A helical minibinder against the flavodoxin WrbA

The target is the multimeric flavodoxin WrbA from Clostridium, modelled here as a chain that may be one domain of the protein. Its binding site combines loops and helices, with hydrophobic residues lying among charged ones.

Target sequence: MKILLICDKDKRTIPSEVLKKDLLEFFSYKNFETKVIEAGRNSFKHCIGCFSCWIKTPGKCVLKDSMSEVNKSYINSDIVIYLTPIIFGQYSANIKTIIDRAQPYCLPFFKVINGVIKHPLRYEKNPKEIIVAYGDDVTKEEKSTFQDLIDNHGRNYRDVFYSLKIEDNKKILDDLKKII

Starting binder, 70 residues: GRRPVELALRASRKALRGIAAGQPPARKTLQEMEDELQYMLNVARQQDDEEVVAELEPHVKALEDYLRDQ

The predicted pose of the binder on its target:
Amino acid sequence: MKILLICDKDKRTIPSEVLKKDLLEFFSYKNFETKVIEAGRNSFKHCIGCFSCWIKTPGKCVLKDSMSEVNKSYINSDIVIYLTPIIFGQYSANIKTIIDRAQPYCLPFFKVINGVIKHPLRYEKNPKEIIVAYGDDVTKEEKSTFQDLIDNHGRNYRDVFYSLKIEDNKKILDDLKKII
Amino acid sequence: GRRPVELALRASRKALRGIAAGQPPARKTLQEMEDELQYMLNVARQQDDEEVVAELEPHVKALEDYLRDQ
């Protein structure tokens, strides 16, 4: 099994660091092929919204940086886990940059899926996506805003877990072990 | 949606009021806030969302100026 873990390098909490360590120990125990990507403030160029990855260079972003290796790892993974802080009710900038530049995975055509207009995925086999959202001082409004974001995302088959205090981690880890 | 922008402006106004009152949040907190607001501003510019740009620009500038001067 191939695991891709995408983390925010800059914005971390004690619960998120503990959970990350426990997940990596579990993956090592299971002998999974695991890759960890630490997304920092300057790790990747921001998406410019040009849509070239749909039309001019299908499946490839025109921006030249290490994001091409992240995208290659993404498509070759069985499971992708986003470990992201909740900032103003959304992904951090660092994680959102990777998500926005995932457009090369999508076909240029739109479909209606579950009553929402979505892009079909470019490849027949795509990883299962899991979101582990964290934060020390996340308000009810922020959590609700984040959940609404996930529910209306173009690929709404993501499992979502909330690590808002250290006591949340045991159940999250137990549940993750059942679906990984 | 507008809710992340509303949450961000609310948090930033609180931080700027703290600065003006001589009770600034920790530098790391302000740095993280400025980083996220700048990202949101860049997205608003790409989308030509003039209203959101106008709302975010003064906050980003005020936080940048404070952090540079400290």

All structures and changes in binding described here are computed, and none has been checked by experiment.

The binder's first helix lies along target F88, E141, E142 and T145. Its second runs from target K11 and R41, past F88 and A93, to H46 and K96. Mutations are always in the binder, and each mutant is compared with the baseline, the best design so far.

The first mutant changes R to E at position 3, D to E at 35 and E to F at 36, and is predicted to bind much more weakly. Binder D35 and E36 originally form salt bridges with target R41 and K11, and phenylalanine cannot supply such a charge. The mutant has no reliable placement, so the cause remains uncertain.

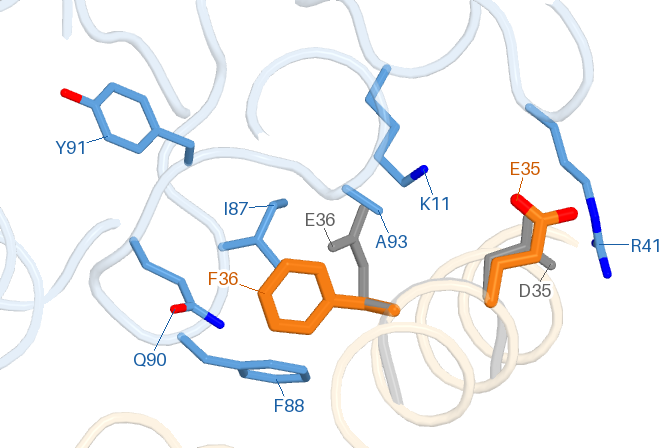
E to F at 36 and D to E at 35, overlaid on the baseline pose near target K11, R41 and F88, with old side chains gray, new ones orange and target residues blue. Each close-up shows one of several predicted models, with close polar atoms joined by dashes; the text counts only contacts that most of the models share.

With Y to Q at position 39 and M to Q at 40, the binder is far less likely to bind, by the model. Its Y39 lay against target H46, A93 and K96 and hydrogen-bonded to D100, while its M40 met F88. No dependable complex emerges, perhaps because glutamines replace these nonpolar surfaces poorly.

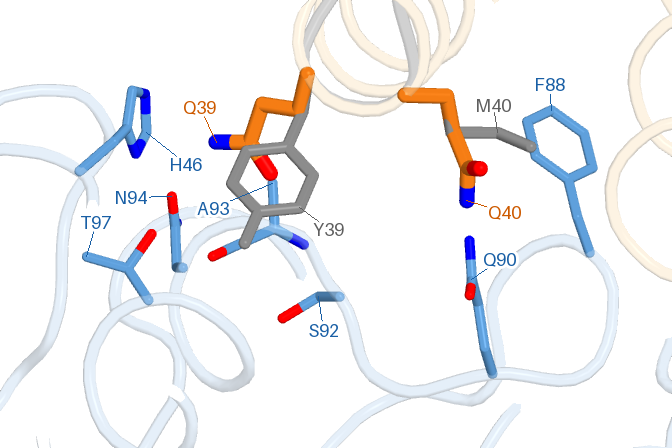
Y to Q at 39 and M to Q at 40, overlaid on the baseline pose near target H46, F88 and A93.

Changing R to S at position 3, A to Y at 8 and N to T at 42 gives much worse predicted binding. Binder A8 sits against target F88, where a tyrosine may not fit, but the model cannot place this mutant well enough to tell.

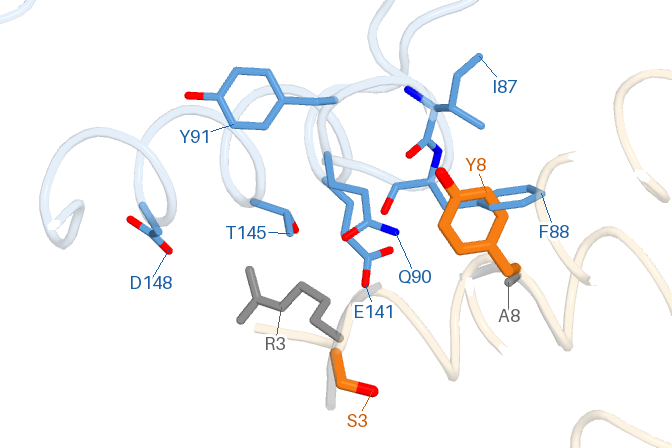
A to Y at 8 and R to S at 3, overlaid on the baseline pose near target F88 and T145.

A mutant with E to N at position 32 and E to D at 36 is predicted to bind more tightly. Binder N32 stays against target K11 and adds a hydrogen bond to R41. The shorter D36 touches less of the target but keeps the K11 salt bridge and the hydrogen bond to the A93 backbone, while binder Y39 gains contact with T97. Shorter side chains may let the helix settle better, and the pair enters the baseline.

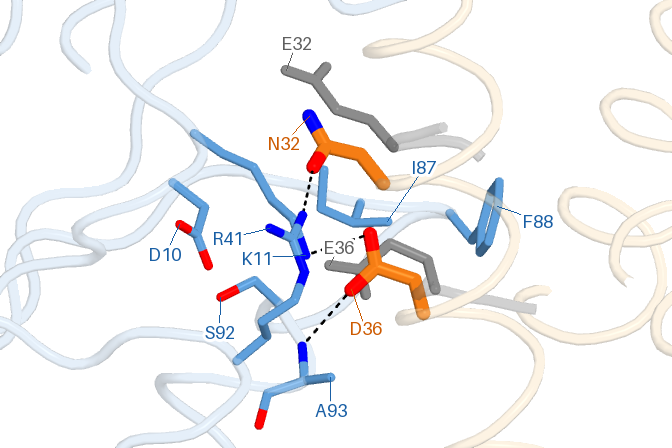
E to D at 36 and E to N at 32, near target K11, R41 and A93.

R to Q at position 3 with R to H at 10 weakens predicted binding. The binder's arginines formed salt bridges with target D148 and E141, respectively. Its Q3 hydrogen-bonds to E141 and its H10 makes no lasting contact, suggesting that this acidic patch prefers positive partners.

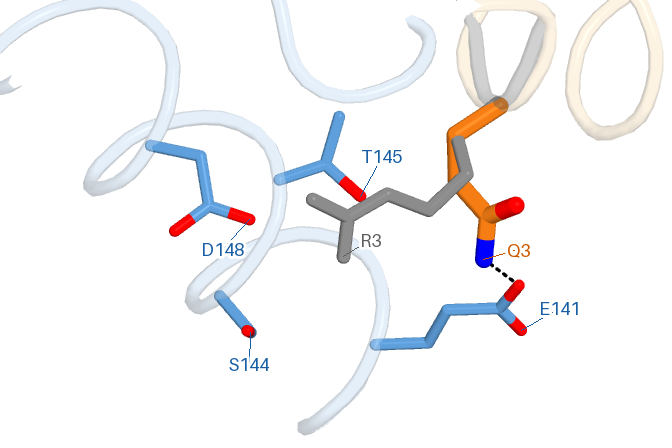
R to Q at 3, near target E141, T145 and D148.

K to R at position 28 with N to L at 32 leaves predicted binding about the same, and the baseline stands. Binder R28 pairs with target D10 but approaches the like-charged R41, while L32 touches D10 and K11 without the R41 hydrogen bond. Gains and losses may cancel.

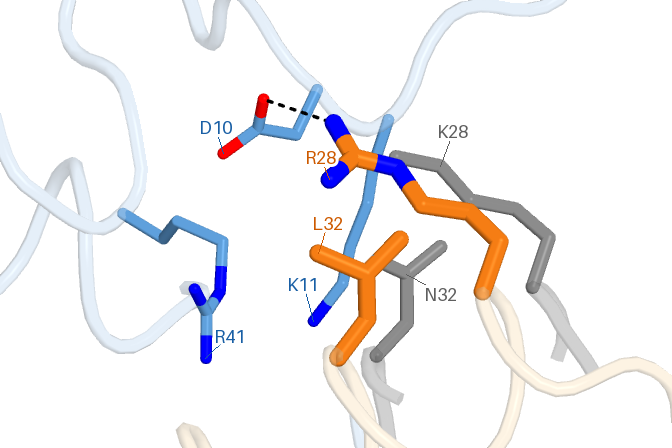
N to L at 32 and K to R at 28, near target D10, K11 and R41.

The mutant with D to E at position 35 and Y to K at 39 is predicted to bind far worse. It has no trustworthy pose, though a lysine replacing the ring would plausibly put positive charge beside target K96.

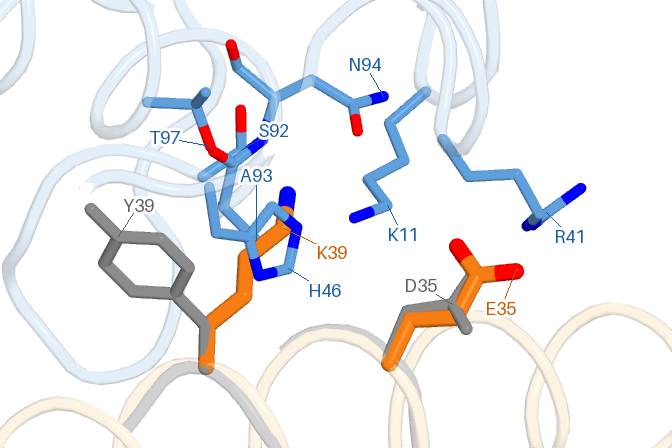
Y to K at 39 and D to E at 35, overlaid on the baseline pose near target R41, H46 and A93.

With N to Q at position 32 and D to R at 36, the model finds binding less likely. Binder R36 reaches hydrogen bonds with target Q90 and the Y91 backbone, but the K11 salt bridge goes, as does position 32's bond to R41. Binder M40 also leaves target F88, so the long arginine may displace the helix.

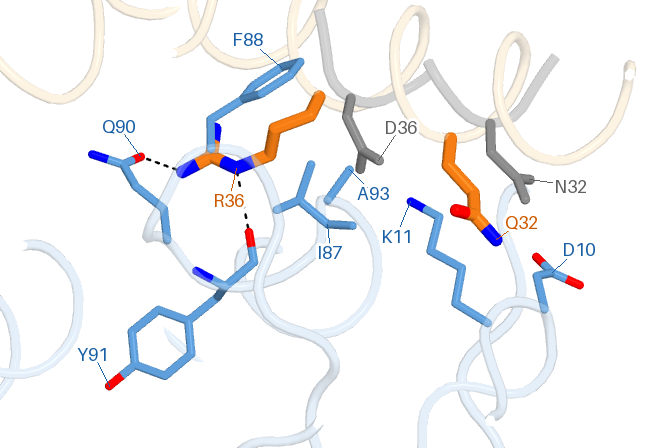
D to R at 36 and N to Q at 32, near target K11, Q90 and Y91.

Combining N to D at position 32 with Y to H at 39 makes predicted binding much weaker. The smaller ring retains only target A93, and the hydrogen bonds to target D100 and R41 both disappear. Either mutation could contribute.

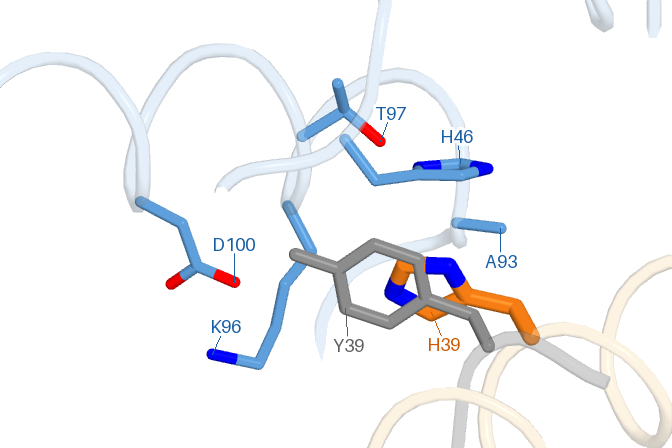
Y to H at 39, near target A93, K96 and D100.

Y to W at position 39, alone, is predicted to bind far more weakly. Tryptophan still meets target H46, A93 and K96, but loses T97 and the D100 hydrogen bond. Binder N32 and D35 also lose their contacts with target R41, and Q46 its bond to the C47 backbone. The site appears to need tyrosine's shape and hydroxyl, which aromatic bulk does not replace.

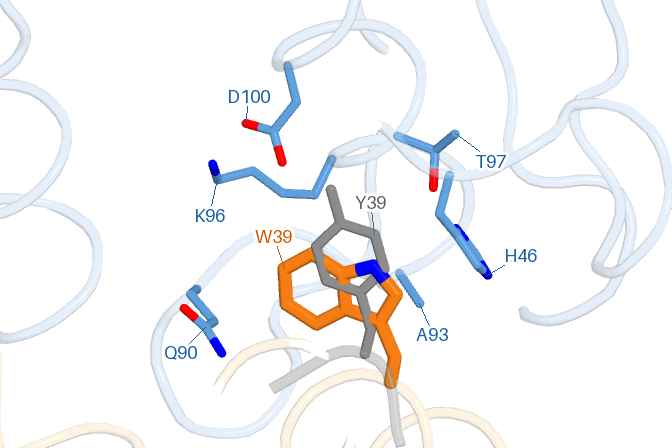
Y to W at 39, near target H46, K96 and D100.

V to E at position 43 is predicted to bind better. The valine had no steady partner, whereas glutamate forms a salt bridge with target K96. That attraction apparently outweighs repulsion from nearby target D100, and the mutation joins the baseline.

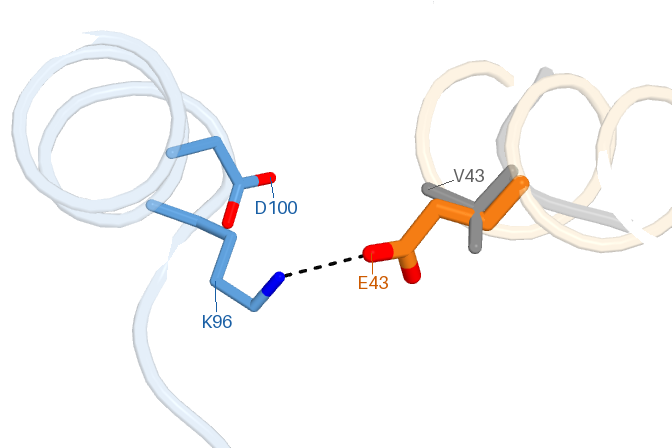
V to E at 43, near target K96 and D100.

G to A at position 18, K to Y at 28 and D to R at 35 bring no clear change in predicted binding and are not kept. Positions 18 and 28 have little or no target contact. Binder R35 hydrogen-bonds to target H46 and N94, which the aspartate only grazed, yet the added contacts yield no evident net benefit.

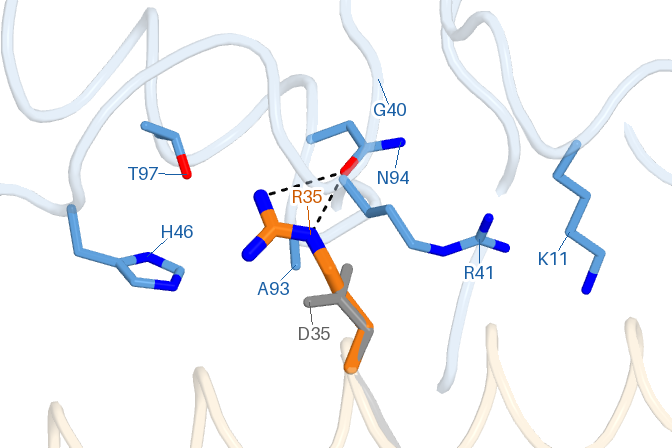
D to R at 35, near target R41, H46 and N94.

A mutant carrying P to Y at position 4, R to Y at 10 and K to E at 28 is predicted to bind worse. Binder Y4 extends the proline's contact with target T145 to G89 and Q90. Position 10 again loses its salt bridge to target E141, which may cost more than the ring adds.

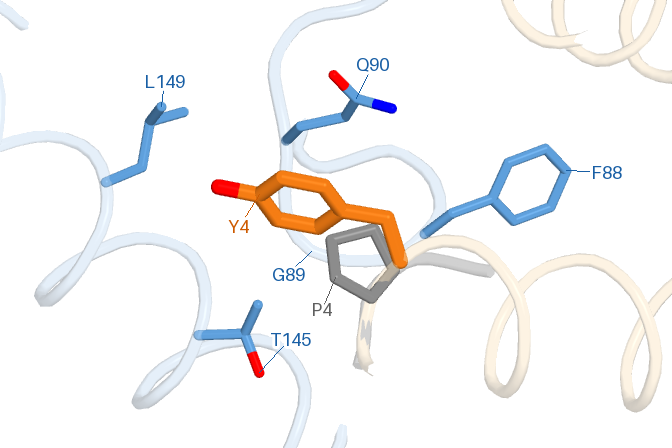
P to Y at 4, near target G89, Q90 and T145.

R to K at position 10, N to Q at 32 and Y to I at 39 make binding much less likely, by the model. Despite its charge, binder K10 does not hold target E141. Binder Q32 trades target R41 for the D10 backbone, and I39 cannot hydrogen-bond to D100. Binder L7 and L37 lose contacts too, suggesting that both helices loosen.

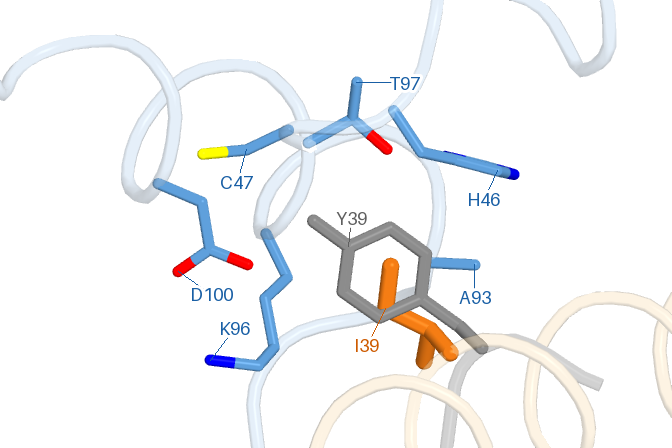
Y to I at 39, near target H46, K96 and D100.

With L to F at position 7, A to H at 11 and A to D at 26, the binder is predicted to bind more tightly. Its F7 keeps the leucine's contacts with target F88, E141, E142 and T145 and adds G89. Its H11 stays against F88 and hydrogen-bonds to E142, while D26 lies in a loop without steady target contact. The rings plausibly fill this surface better, though no mutation is tested alone. All three pass into the baseline.

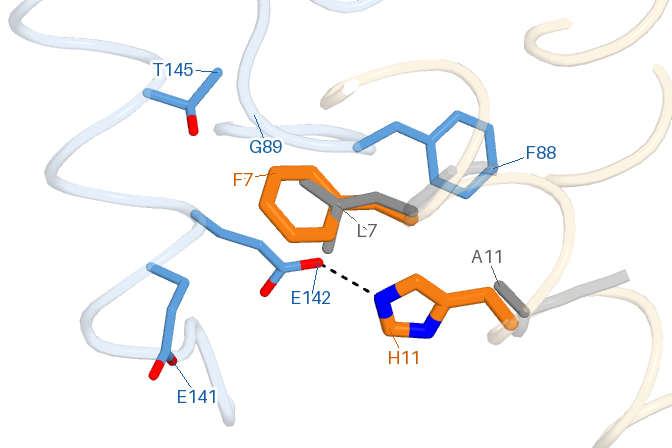
L to F at 7 and A to H at 11, near target F88, G89 and E142.

L to K at position 37, N to Q at 42 and Q to N at 46 give weaker predicted binding. Binder K37 still meets target F88 but brings a charge to a nonpolar contact. Binder N46, apparently too short, loses the bond to the target's C47 backbone and only brushes I48. The bond from binder H11 to target E142 also goes.

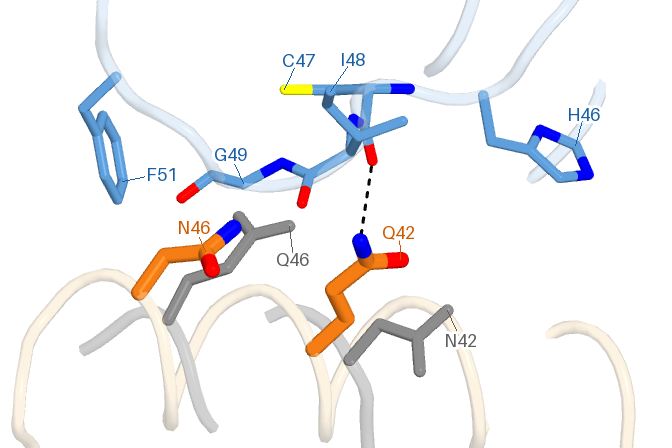
Q to N at 46 and N to Q at 42, near target H46, C47 and I48.

K to I at position 28 with D to V at 35 is predicted to bind about as well as the baseline, which is retained. Valine touches target R41 without the aspartate's salt bridge. Relief of repulsion, between binder K28 and target R12 and between binder D35 and target D10, may compensate.

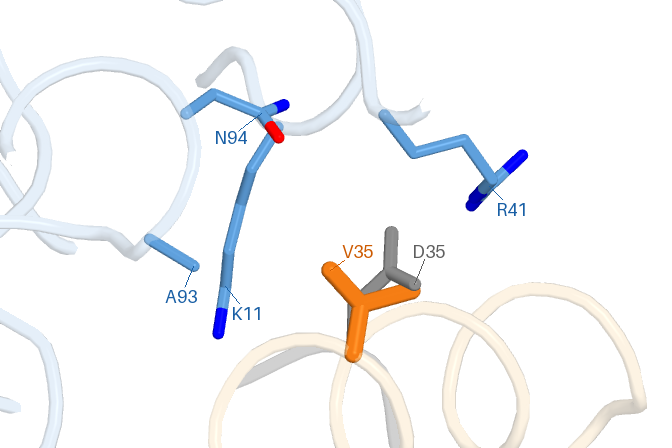
D to V at 35, near target K11 and R41.

P to N at position 4, F to R at 7 and H to R at 11 yield far worse predicted binding. No reliable complex is found. Although target E141 and E142 are close, arginines may be poor substitutes for the rings against F88.

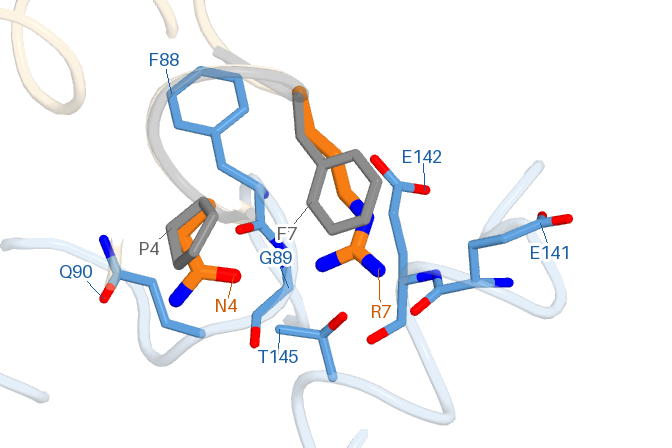
F to R at 7 and P to N at 4, overlaid on the baseline pose near target F88, E142 and T145.

The best design overall carries L to F at position 7, A to H at 11, A to D at 26, E to N at 32, E to D at 36 and V to E at 43. It is predicted to bind far better than the starting binder, with a confidently modelled interface.

Final sequence: GRRPVEFALRHSRKALRGIAAGQPPDRKTLQNMEDDLQYMLNEARQQDDEEVVAELEPHVKALEDYLRDQ

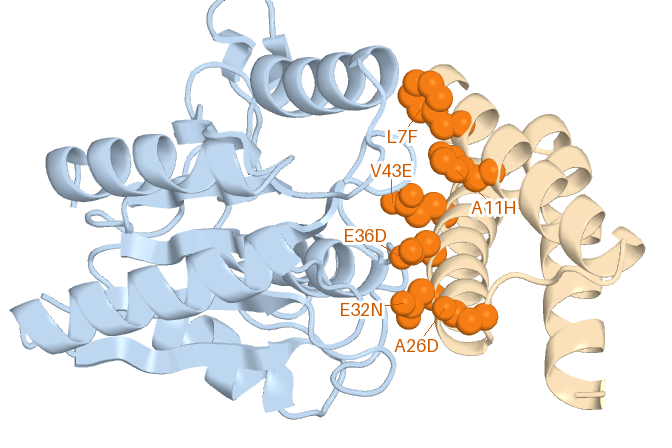
The final complex, with the target pale blue, the binder pale orange and side chains changed from the start as orange spheres.

The predictions favor a binder that surrounds target F88 with largely nonpolar surface: phenylalanine at 7, alanine at 8, leucine at 37 and methionine at 40, with histidine at 11 also bonding to target E142. Tyrosine at 39 has the clearest support, since every mutant replacing it fares much worse. Around this core they favor aspartate at 36 for target K11 and the A93 backbone, glutamate at 43 for K96, asparagine at 32 for R41 and glutamine at 46 for the C47 backbone. Arginine at 10, facing the acidic patch, also seems worth keeping, while positions 28 and 35 tolerate several substitutions.

They disfavor bulky side chains at 8 and 36, positive charge at 7, 11 or 37, and any substitute tried at 39. Most of these preferences are inferred from combined mutations, and only those at 39 and 43 rest on single changes.